User: Here is a starting minibinder of 83 residues: MSLDPAAIGEIFANSGLLFPDEEALREFIRELAKAKNNEERKKVLRKAGFRGRKYTEEFIEMMIKVAKEEFPEYWEEAERELQ

Its target is a bacterial antitoxin SocA-like Panacea domain-containing protein: MSNIREKLRQHKRFSRENIADKTLSVNEADCERMSIPQSNIDKFKEVFIYIISKVSEKPNVGQTVLYKLLYFIDFDYYELYEEQLMGAKYIKNKYGPTPVNFAKIIQQMQKDGDCKEKKSEYYYEQIKYLPKRPANLSGLSERERRHIDVTLDKYSNKSAKALSDLSHKDIPWISAKDGEVIDYESVFYRTDATSVRSYEAD

Predicted starting complex, target first:
Amino acid sequence: MSNIREKLRQHKRFSRENIADKTLSVNEADCERMSIPQSNIDKFKEVFIYIISKVSEKPNVGQTVLYKLLYFIDFDYYELYEEQLMGAKYIKNKYGPTPVNFAKIIQQMQKDGDCKEKKSEYYYEQIKYLPKRPANLSGLSERERRHIDVTLDKYSNKSAKALSDLSHKDIPWISAKDGEVIDYESVFYRTDATSVRSYEAD
Amino acid sequence: MSLDPAAIGEIFANSGLLFPDEEALREFIRELAKAKNNEERKKVLRKAGFRGRKYTEEFIEMMIKVAKEEFPEYWEEAERELQ
């Protein structure tokens, strides 16, 4: 296992440098398509409030589990429907996908009285978020609401470690470089480990 | 929009997450090399756990290119067996 990784890393042809030189003009349109305007921040806030209203009492659900719930909601929805639900940006972190600007957004939500954080213990000290108002889901379709519920049912009882380990098997995370934004289009290359869609020609 | 070669390189670099050991990776590459057409190559991908792809033909072409360039010893092994 580690021998395979070392051998592959010795092959410079896997380097993005060697490939990026040939494809620079094509990436511009893809970047714009994947970049959702901040107009979805309001939707992100309402979905976040909804999530914590459903799962905050679960002892396993702290900040790092919430990162994965948000990620899988967005990426699974994109795989199923080729649309972005919240459309947040996620970066490749050592422990799995992490939403960009989460701390800033949540700090502002706390100032606005939308939620509050609380320290708790579950194996480690963790940060939990408690809702301070009901979510306004009027901006979500019935399909989006059902998808959130299905995704929470699937993952919200899993440990932070189990979700981190799962994300390490997820092609979008695997195919990104450390610290870079994870490409939504990578969901279409998922294996049986994480894929949520049946493809007709499969 | 298919994955670019750098993204495919990251998949191979993390093959231990998709393949239990190097022998499984070697067999995957050898099966790819022996496959006669893209229908057979789709079966190889499915056996390795890759699901159907929106851009399957482009993905297959890129996988073959990377496999030949990065694992020529396994690819040539398979070609010799077909002779």

How does the binder sit?

Model: All structures and binding outcomes here are predicted, and none is measured. The binder's first helix lies against target Ile171, Ile174 and Ser175. Its loop from Gly49 to Lys54 follows target Phe188 through Asp192, while its Leu3 and Phe59 touch target Tyr189. Binder Glu70 and Phe71 reach the target's N-terminal region.

User: With that as the baseline, what does I11Q+R51H do?

Model: Binder Ile11 rests on target Ile171. Binder Arg51 pairs backbones with target Arg190, lies along Thr191, Asp192 and Ser195, and forms a salt bridge with Asp192. The mutant is a poorer predicted binder, with no reliable placement. Losing either a hydrophobic contact or a charge pair could be responsible.

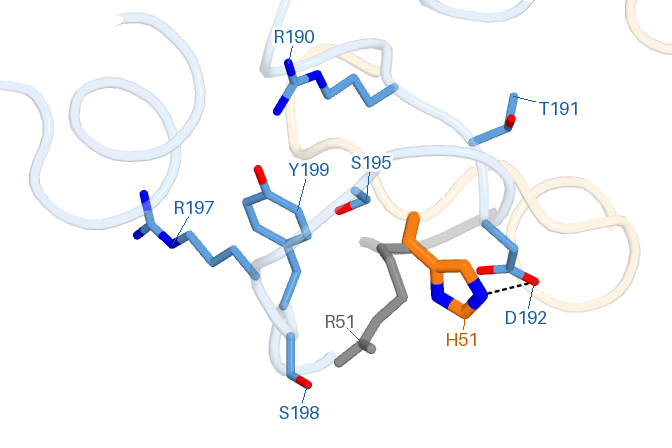
R51H near target Arg190, Thr191 and Asp192, with the old side chain gray, the new one orange and target residues blue. These views use one predicted model apiece and draw its polar contacts as dashes; some don't hold up in repeat predictions, and the text doesn't count them.

User: And E73N?

Model: Binder Glu73 forms a salt bridge with target Lys7. Predicted affinity is essentially unchanged, so the baseline stays. Asn73 finds no lasting partner, suggesting that this charge pair is dispensable.

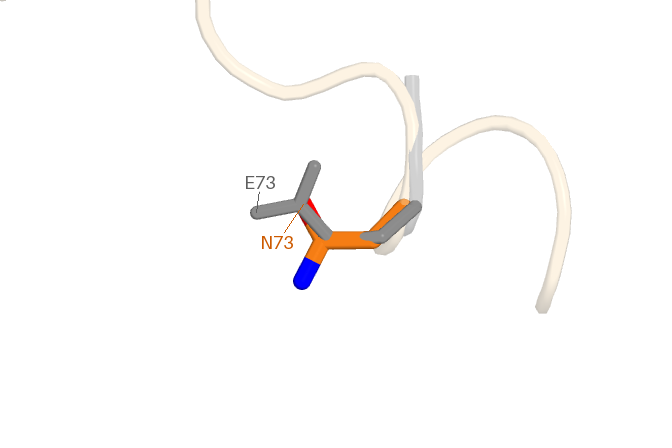
E73N, with the old binder laid onto the new pose and no target residue close enough to draw.

User: What about A6K+K54R?

Model: Binder Ala6 touches target Arg16, while binder Lys54 pairs with target Glu82 and leans on Phe188. The combination is computed to be favorable and becomes the baseline. The binder shifts, and neither new side chain keeps a consistent contact. Instead, binder Arg53 pairs with Glu82. That rearrangement may help, but the contacts don't single out either mutation.

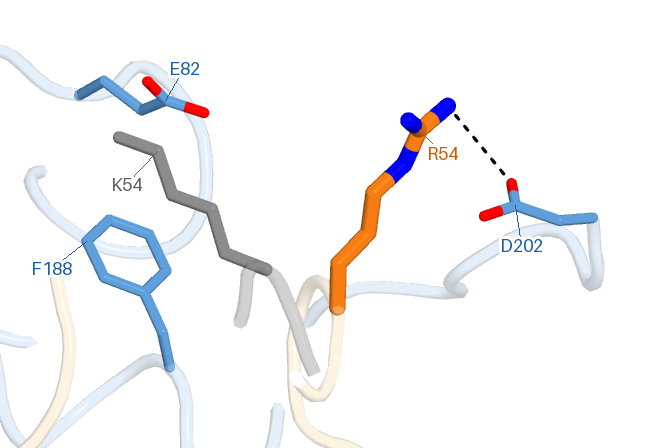
K54R with target Glu82, Phe188 and Asp202.

User: How does I8L+E10Q fare?

Model: Binder Ile8 has no regular partner, and binder Glu10 lies against target Ser175 and Lys177, forming a salt bridge with the lysine. Predicted affinity falls, and the binder's position becomes uncertain. Neutralizing Glu10 may cost this pose an anchor, though the leucine's effect is not separated.

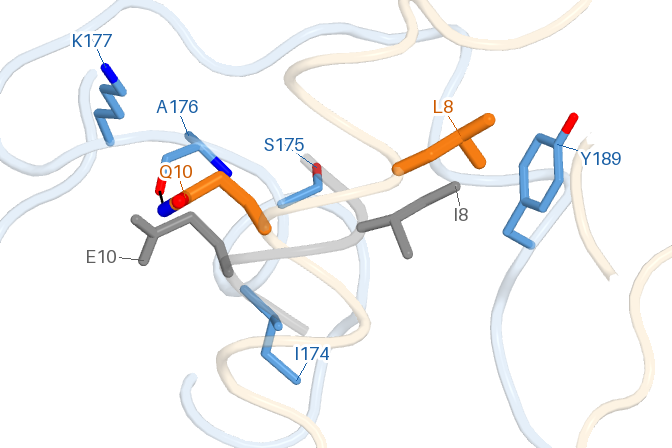
I8L+E10Q near target Ser175, Lys177 and Tyr189.

User: What happens with N14D?

Model: Binder Asn14 only grazes target Lys92 and Ile174. The mutation is predicted to destabilize the complex severely, leaving no dependable pose. A charge beside hydrophobic Ile174 may be costly, but such light contacts explain little.

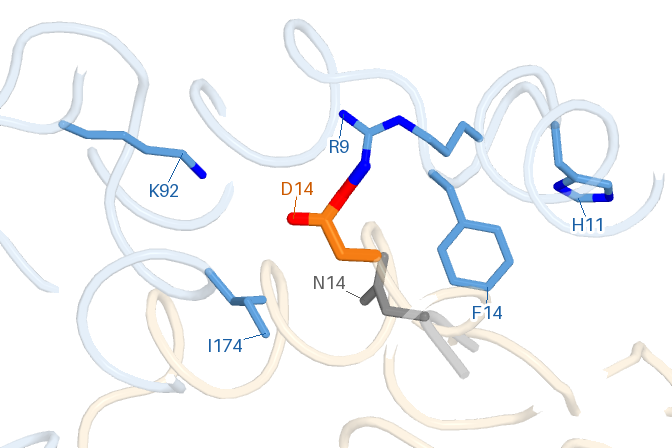
N14D with target residues including Lys92 and Ile174.

User: And L17I?

Model: Binder Leu17 brushes target His168, Lys169 and Trp173. This is a much poorer predicted binder, and it cannot be placed with confidence. Isoleucine branches next to the backbone, which might disturb the binder's helix.

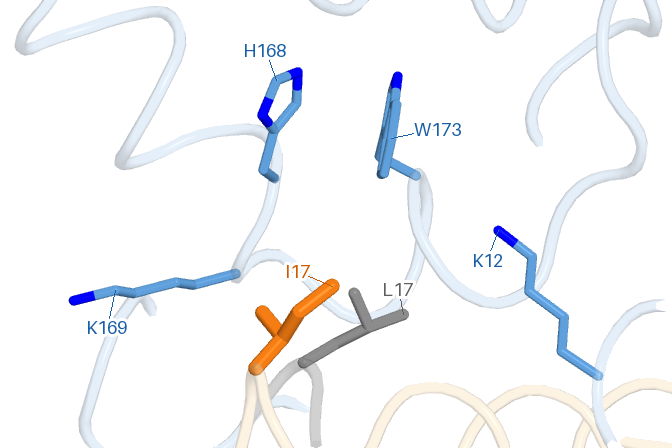
L17I near target His168, Lys169 and Trp173.

User: What does L25A do?

Model: Binder Leu25 makes faint contact with target Leu8. The mutation is computed to be unfavorable, with no settled pose. Shortening the side chain could remove support within the binder as well as at the interface.

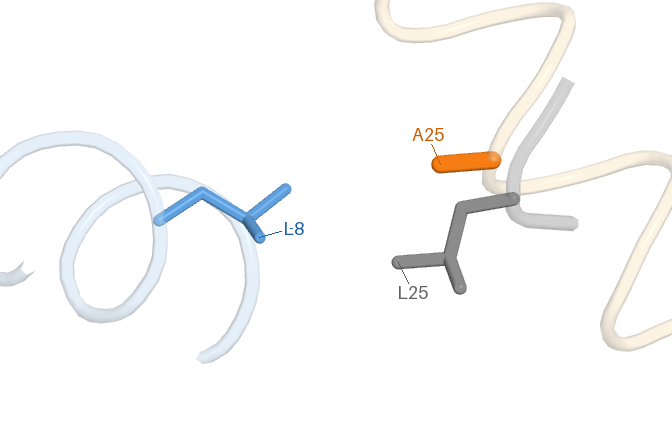
L25A beside target Leu8, with the mutant laid onto the earlier design's pose.

User: How about E10Q+G16L?

Model: Binder Glu10 still has its salt bridge to target Lys177, and binder Gly16 just reaches target Leu8. Predicted affinity rises sharply, making this the baseline. In a shifted pose, Gln10 hydrogen-bonds to the backbone of target Ser15, and binder Leu16 and Leu17 both meet target Leu8. Binder Ile11 moves from target Ile171 to Tyr189. Leucine plausibly adds hydrophobic surface and steadies the helix. However, E10Q also appears in a poorer predicted binder, and neither mutation is tested alone, so the credit belongs to the pair.

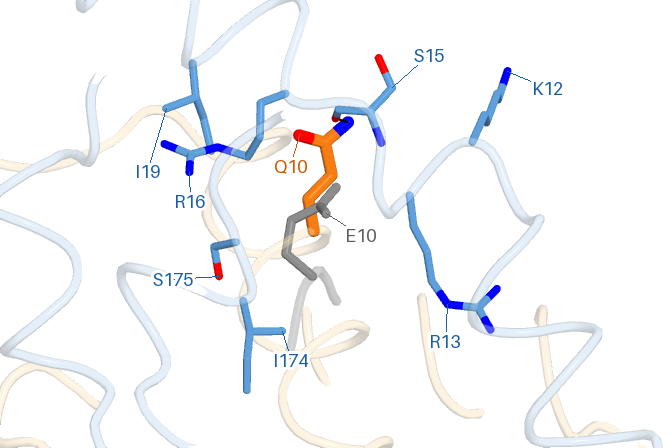
E10Q with target residues including Arg13, Ser15 and Arg16.

User: What about S2H+F50Y?

Model: Binder Ser2 skims target Lys22 and Glu185, and binder Phe50 skims target Arg190 and Thr191. The pair is computed to be strongly unfavorable. The binder moves, Tyr50 settles against Thr191, and His2 lightly touches target Met34 and Glu185. These contacts do not account for the loss.

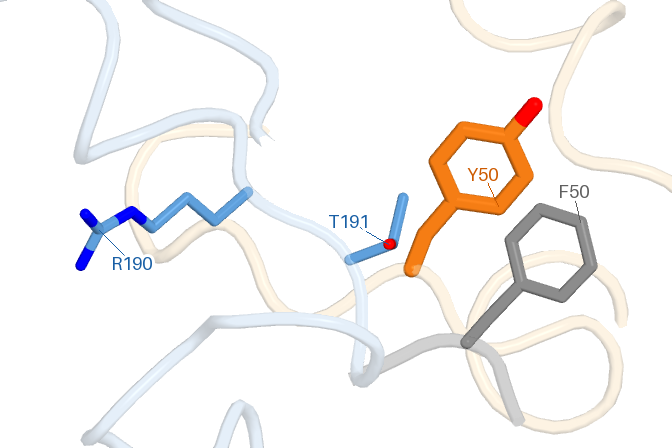
F50Y beside target Arg190 and Thr191.

User: What does I8L do by itself?

Model: In the present baseline, binder Ile8 makes only glancing contact with target Tyr189. The mutant is a better predicted binder and is carried forward. Leu8 sits more fully against Tyr189, and binder Glu69 gains a salt bridge with target Arg13. Leucine's shape probably suits the ring in this pose. Its earlier showing comes from a different baseline and includes a simultaneous E10Q.

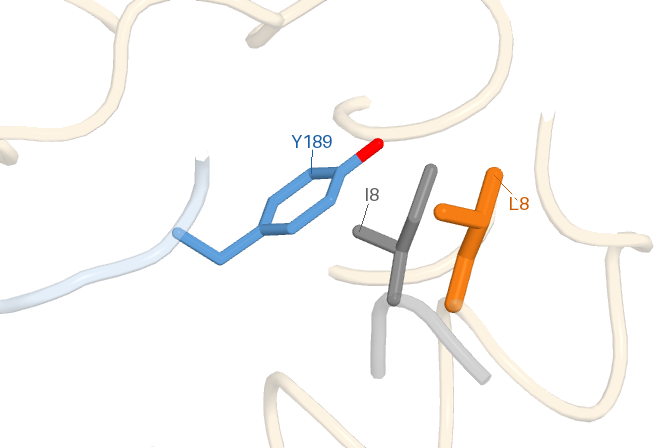
I8L beside target Tyr189.

User: And K6A, restoring the alanine?

Model: Binder Lys6 has no persistent target contact. The mutation is computed to be roughly neutral, and the baseline keeps its lysine. Ala6 likewise has no steady partner. This hints that K54R matters more in their earlier pairing, although the pose has since changed.

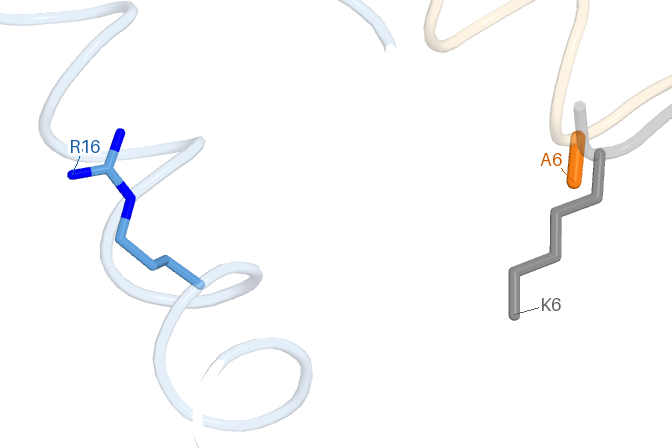
K6A near target Arg16.

User: How does F59I+E70N fare?

Model: Binder Phe59 rests on target Tyr189. Binder Glu70 hydrogen-bonds to target His11 and forms a salt bridge with Arg13. Predicted affinity falls steeply. The pose moves and Ile59 scarcely reaches Tyr189. Asn70 keeps the His11 bond, but the Arg13 salt bridges from binder positions 69 and 70 both disappear. Reduced packing and lost charge pairing may each contribute.

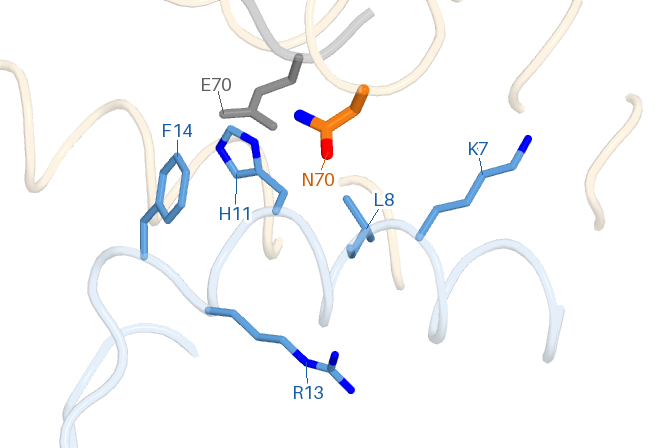
E70N with target residues including His11, Arg13 and Phe14.

User: What about R51W?

Model: Binder Arg51 lies along target Thr191, Asp192, Ser195 and Tyr199, with a salt bridge to Asp192 and backbone hydrogen bonds involving Arg190 and Tyr199. The mutation is predicted to destabilize the complex greatly, and no reliable pose emerges. A rigid, neutral ring presumably cannot replace arginine's flexible reach and charge.

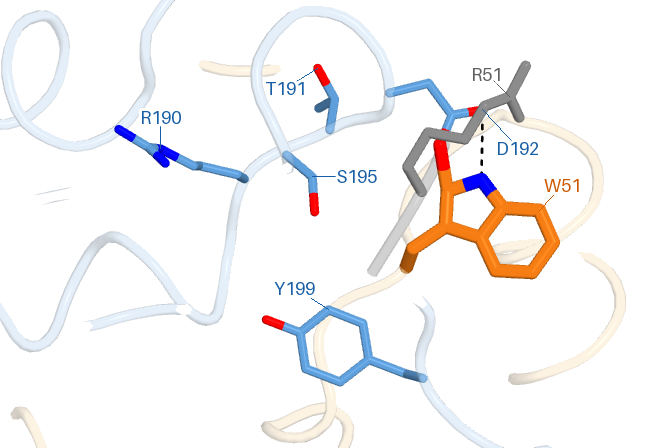
R51W near target Thr191, Asp192 and Tyr199.

User: And L8Q+F59P?

Model: Binder Leu8 and Phe59 both press against target Tyr189. The mutant is a far poorer predicted binder. Both replacements make only marginal contact with the ring, although binder Tyr55 gains a hydrogen bond to that residue's backbone. Hydrophobic cover is probably lost, and proline may also distort its helix.

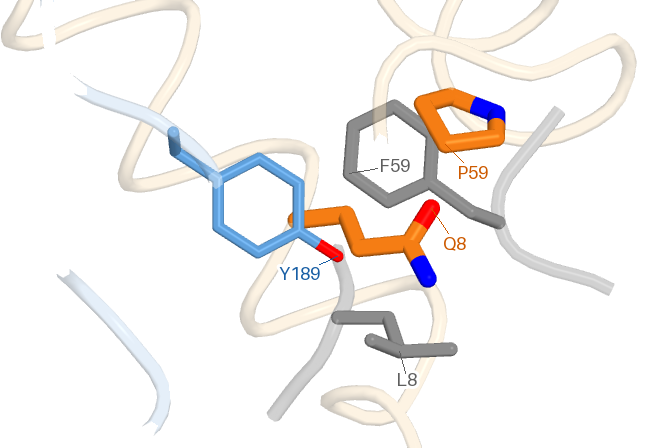
L8Q+F59P around target Tyr189.

User: What happens with L16F+E70P?

Model: Binder Leu16 now lightly contacts target Ile4 and Leu8, while binder Glu70 engages target His11 and Arg13. Together the mutations are computed to be highly unfavorable. Phe16 meets target Leu8, and Pro70 touches Leu8, His11 and Phe14, but the hydrogen bond and salt bridge at position 70 are gone. Binder Arg51 and Arg53 also lose some packing. The new nonpolar contacts apparently cannot compensate, and proline may strain the helix.

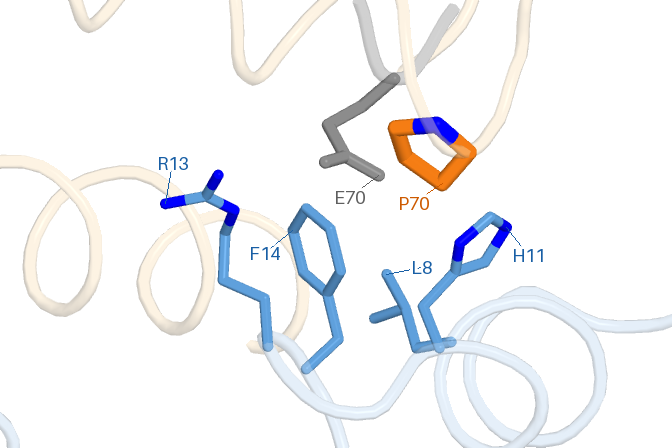
E70P with target Leu8, His11, Arg13 and Phe14.

User: How about L8Y+I11M?

Model: Binder Leu8 and Ile11 both lie against target Tyr189. There is a large fall in predicted affinity. Tyr8 hardly touches that ring, while Met11 reaches both it and target Ile171, and binder Arg51 loses its packing against target Tyr199. Tyrosine may fit less well than leucine, but the methionine could share the blame.

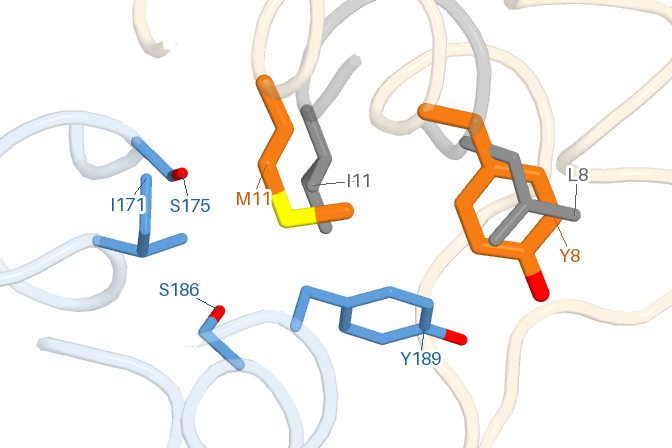
L8Y+I11M with target Ile171, Ser175, Ser186 and Tyr189.

User: What does R51H do alone?

Model: Binder Arg51 holds its salt bridge to target Asp192 and its contacts from Arg190 to Tyr199. The mutant is a much poorer predicted binder, without a trustworthy placement. Histidine is shorter and mostly uncharged, so, as with tryptophan, arginine's length and charge are the likely losses. This mutation could also explain the I11Q+R51H result.

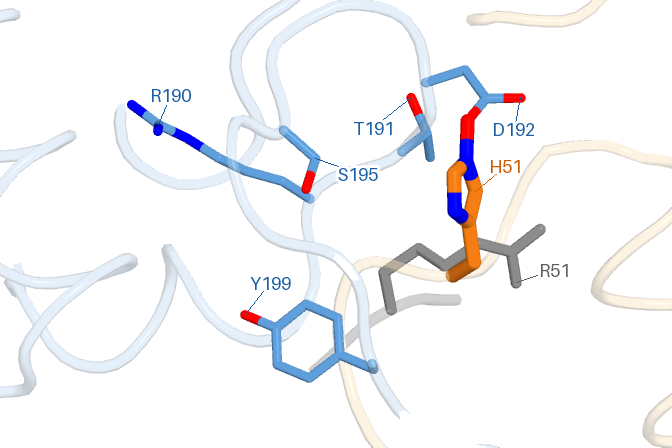
R51H near target Arg190, Asp192 and Tyr199.

User: Which design comes out best overall?

Model: The design carrying A6K+I8L+E10Q+G16L+K54R is a far better predicted binder than the start, with a confidently modelled interface. Its sequence is: MSLDPKALGQIFANSLLLFPDEEALREFIRELAKAKNNEERKKVLRKAGFRGRRYTEEFIEMMIKVAKEEFPEYWEEAERELQ

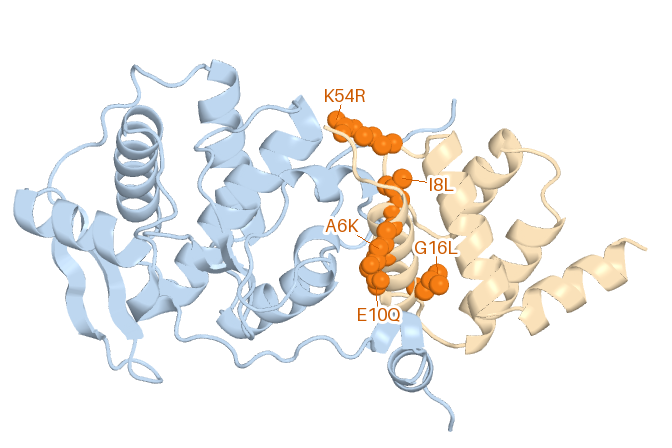
The final complex, with the target pale blue, the binder pale orange and side chains that differ from the start as orange spheres.

User: What does this target want from a binder?

Model: The predictions favor hydrophobic cover around target Tyr189, supplied by binder Leu3, Leu8, Ile11, Tyr55 and Phe59, with leucine preferred to isoleucine at position 8 in this pose. Binder Leu17, Leu25 and Phe71, with Leu16 nearby, meet another nonpolar patch at target Ile4 and Leu8.

They also favor a basic binder loop whose backbone pairs with target Phe188, Arg190 and Asp192. Binder Arg51 has the clearest support, forming a salt bridge with Asp192, while binder Arg53 and Arg54 engage target Glu82, and Arg54 also reaches Glu185. Acidic binder residues at 69 and 70 complement target Arg13, though their effects are not isolated.

Binder positions 6 and 73 tolerate the changes tried. The predictions argue against histidine or tryptophan at 51 and, in the earlier pose, aspartate at 14, isoleucine at 17 and alanine at 25. On the evidence of paired mutations, they also disfavor helix prolines at 59 or 70 and anything that loosens the packing around target Tyr189.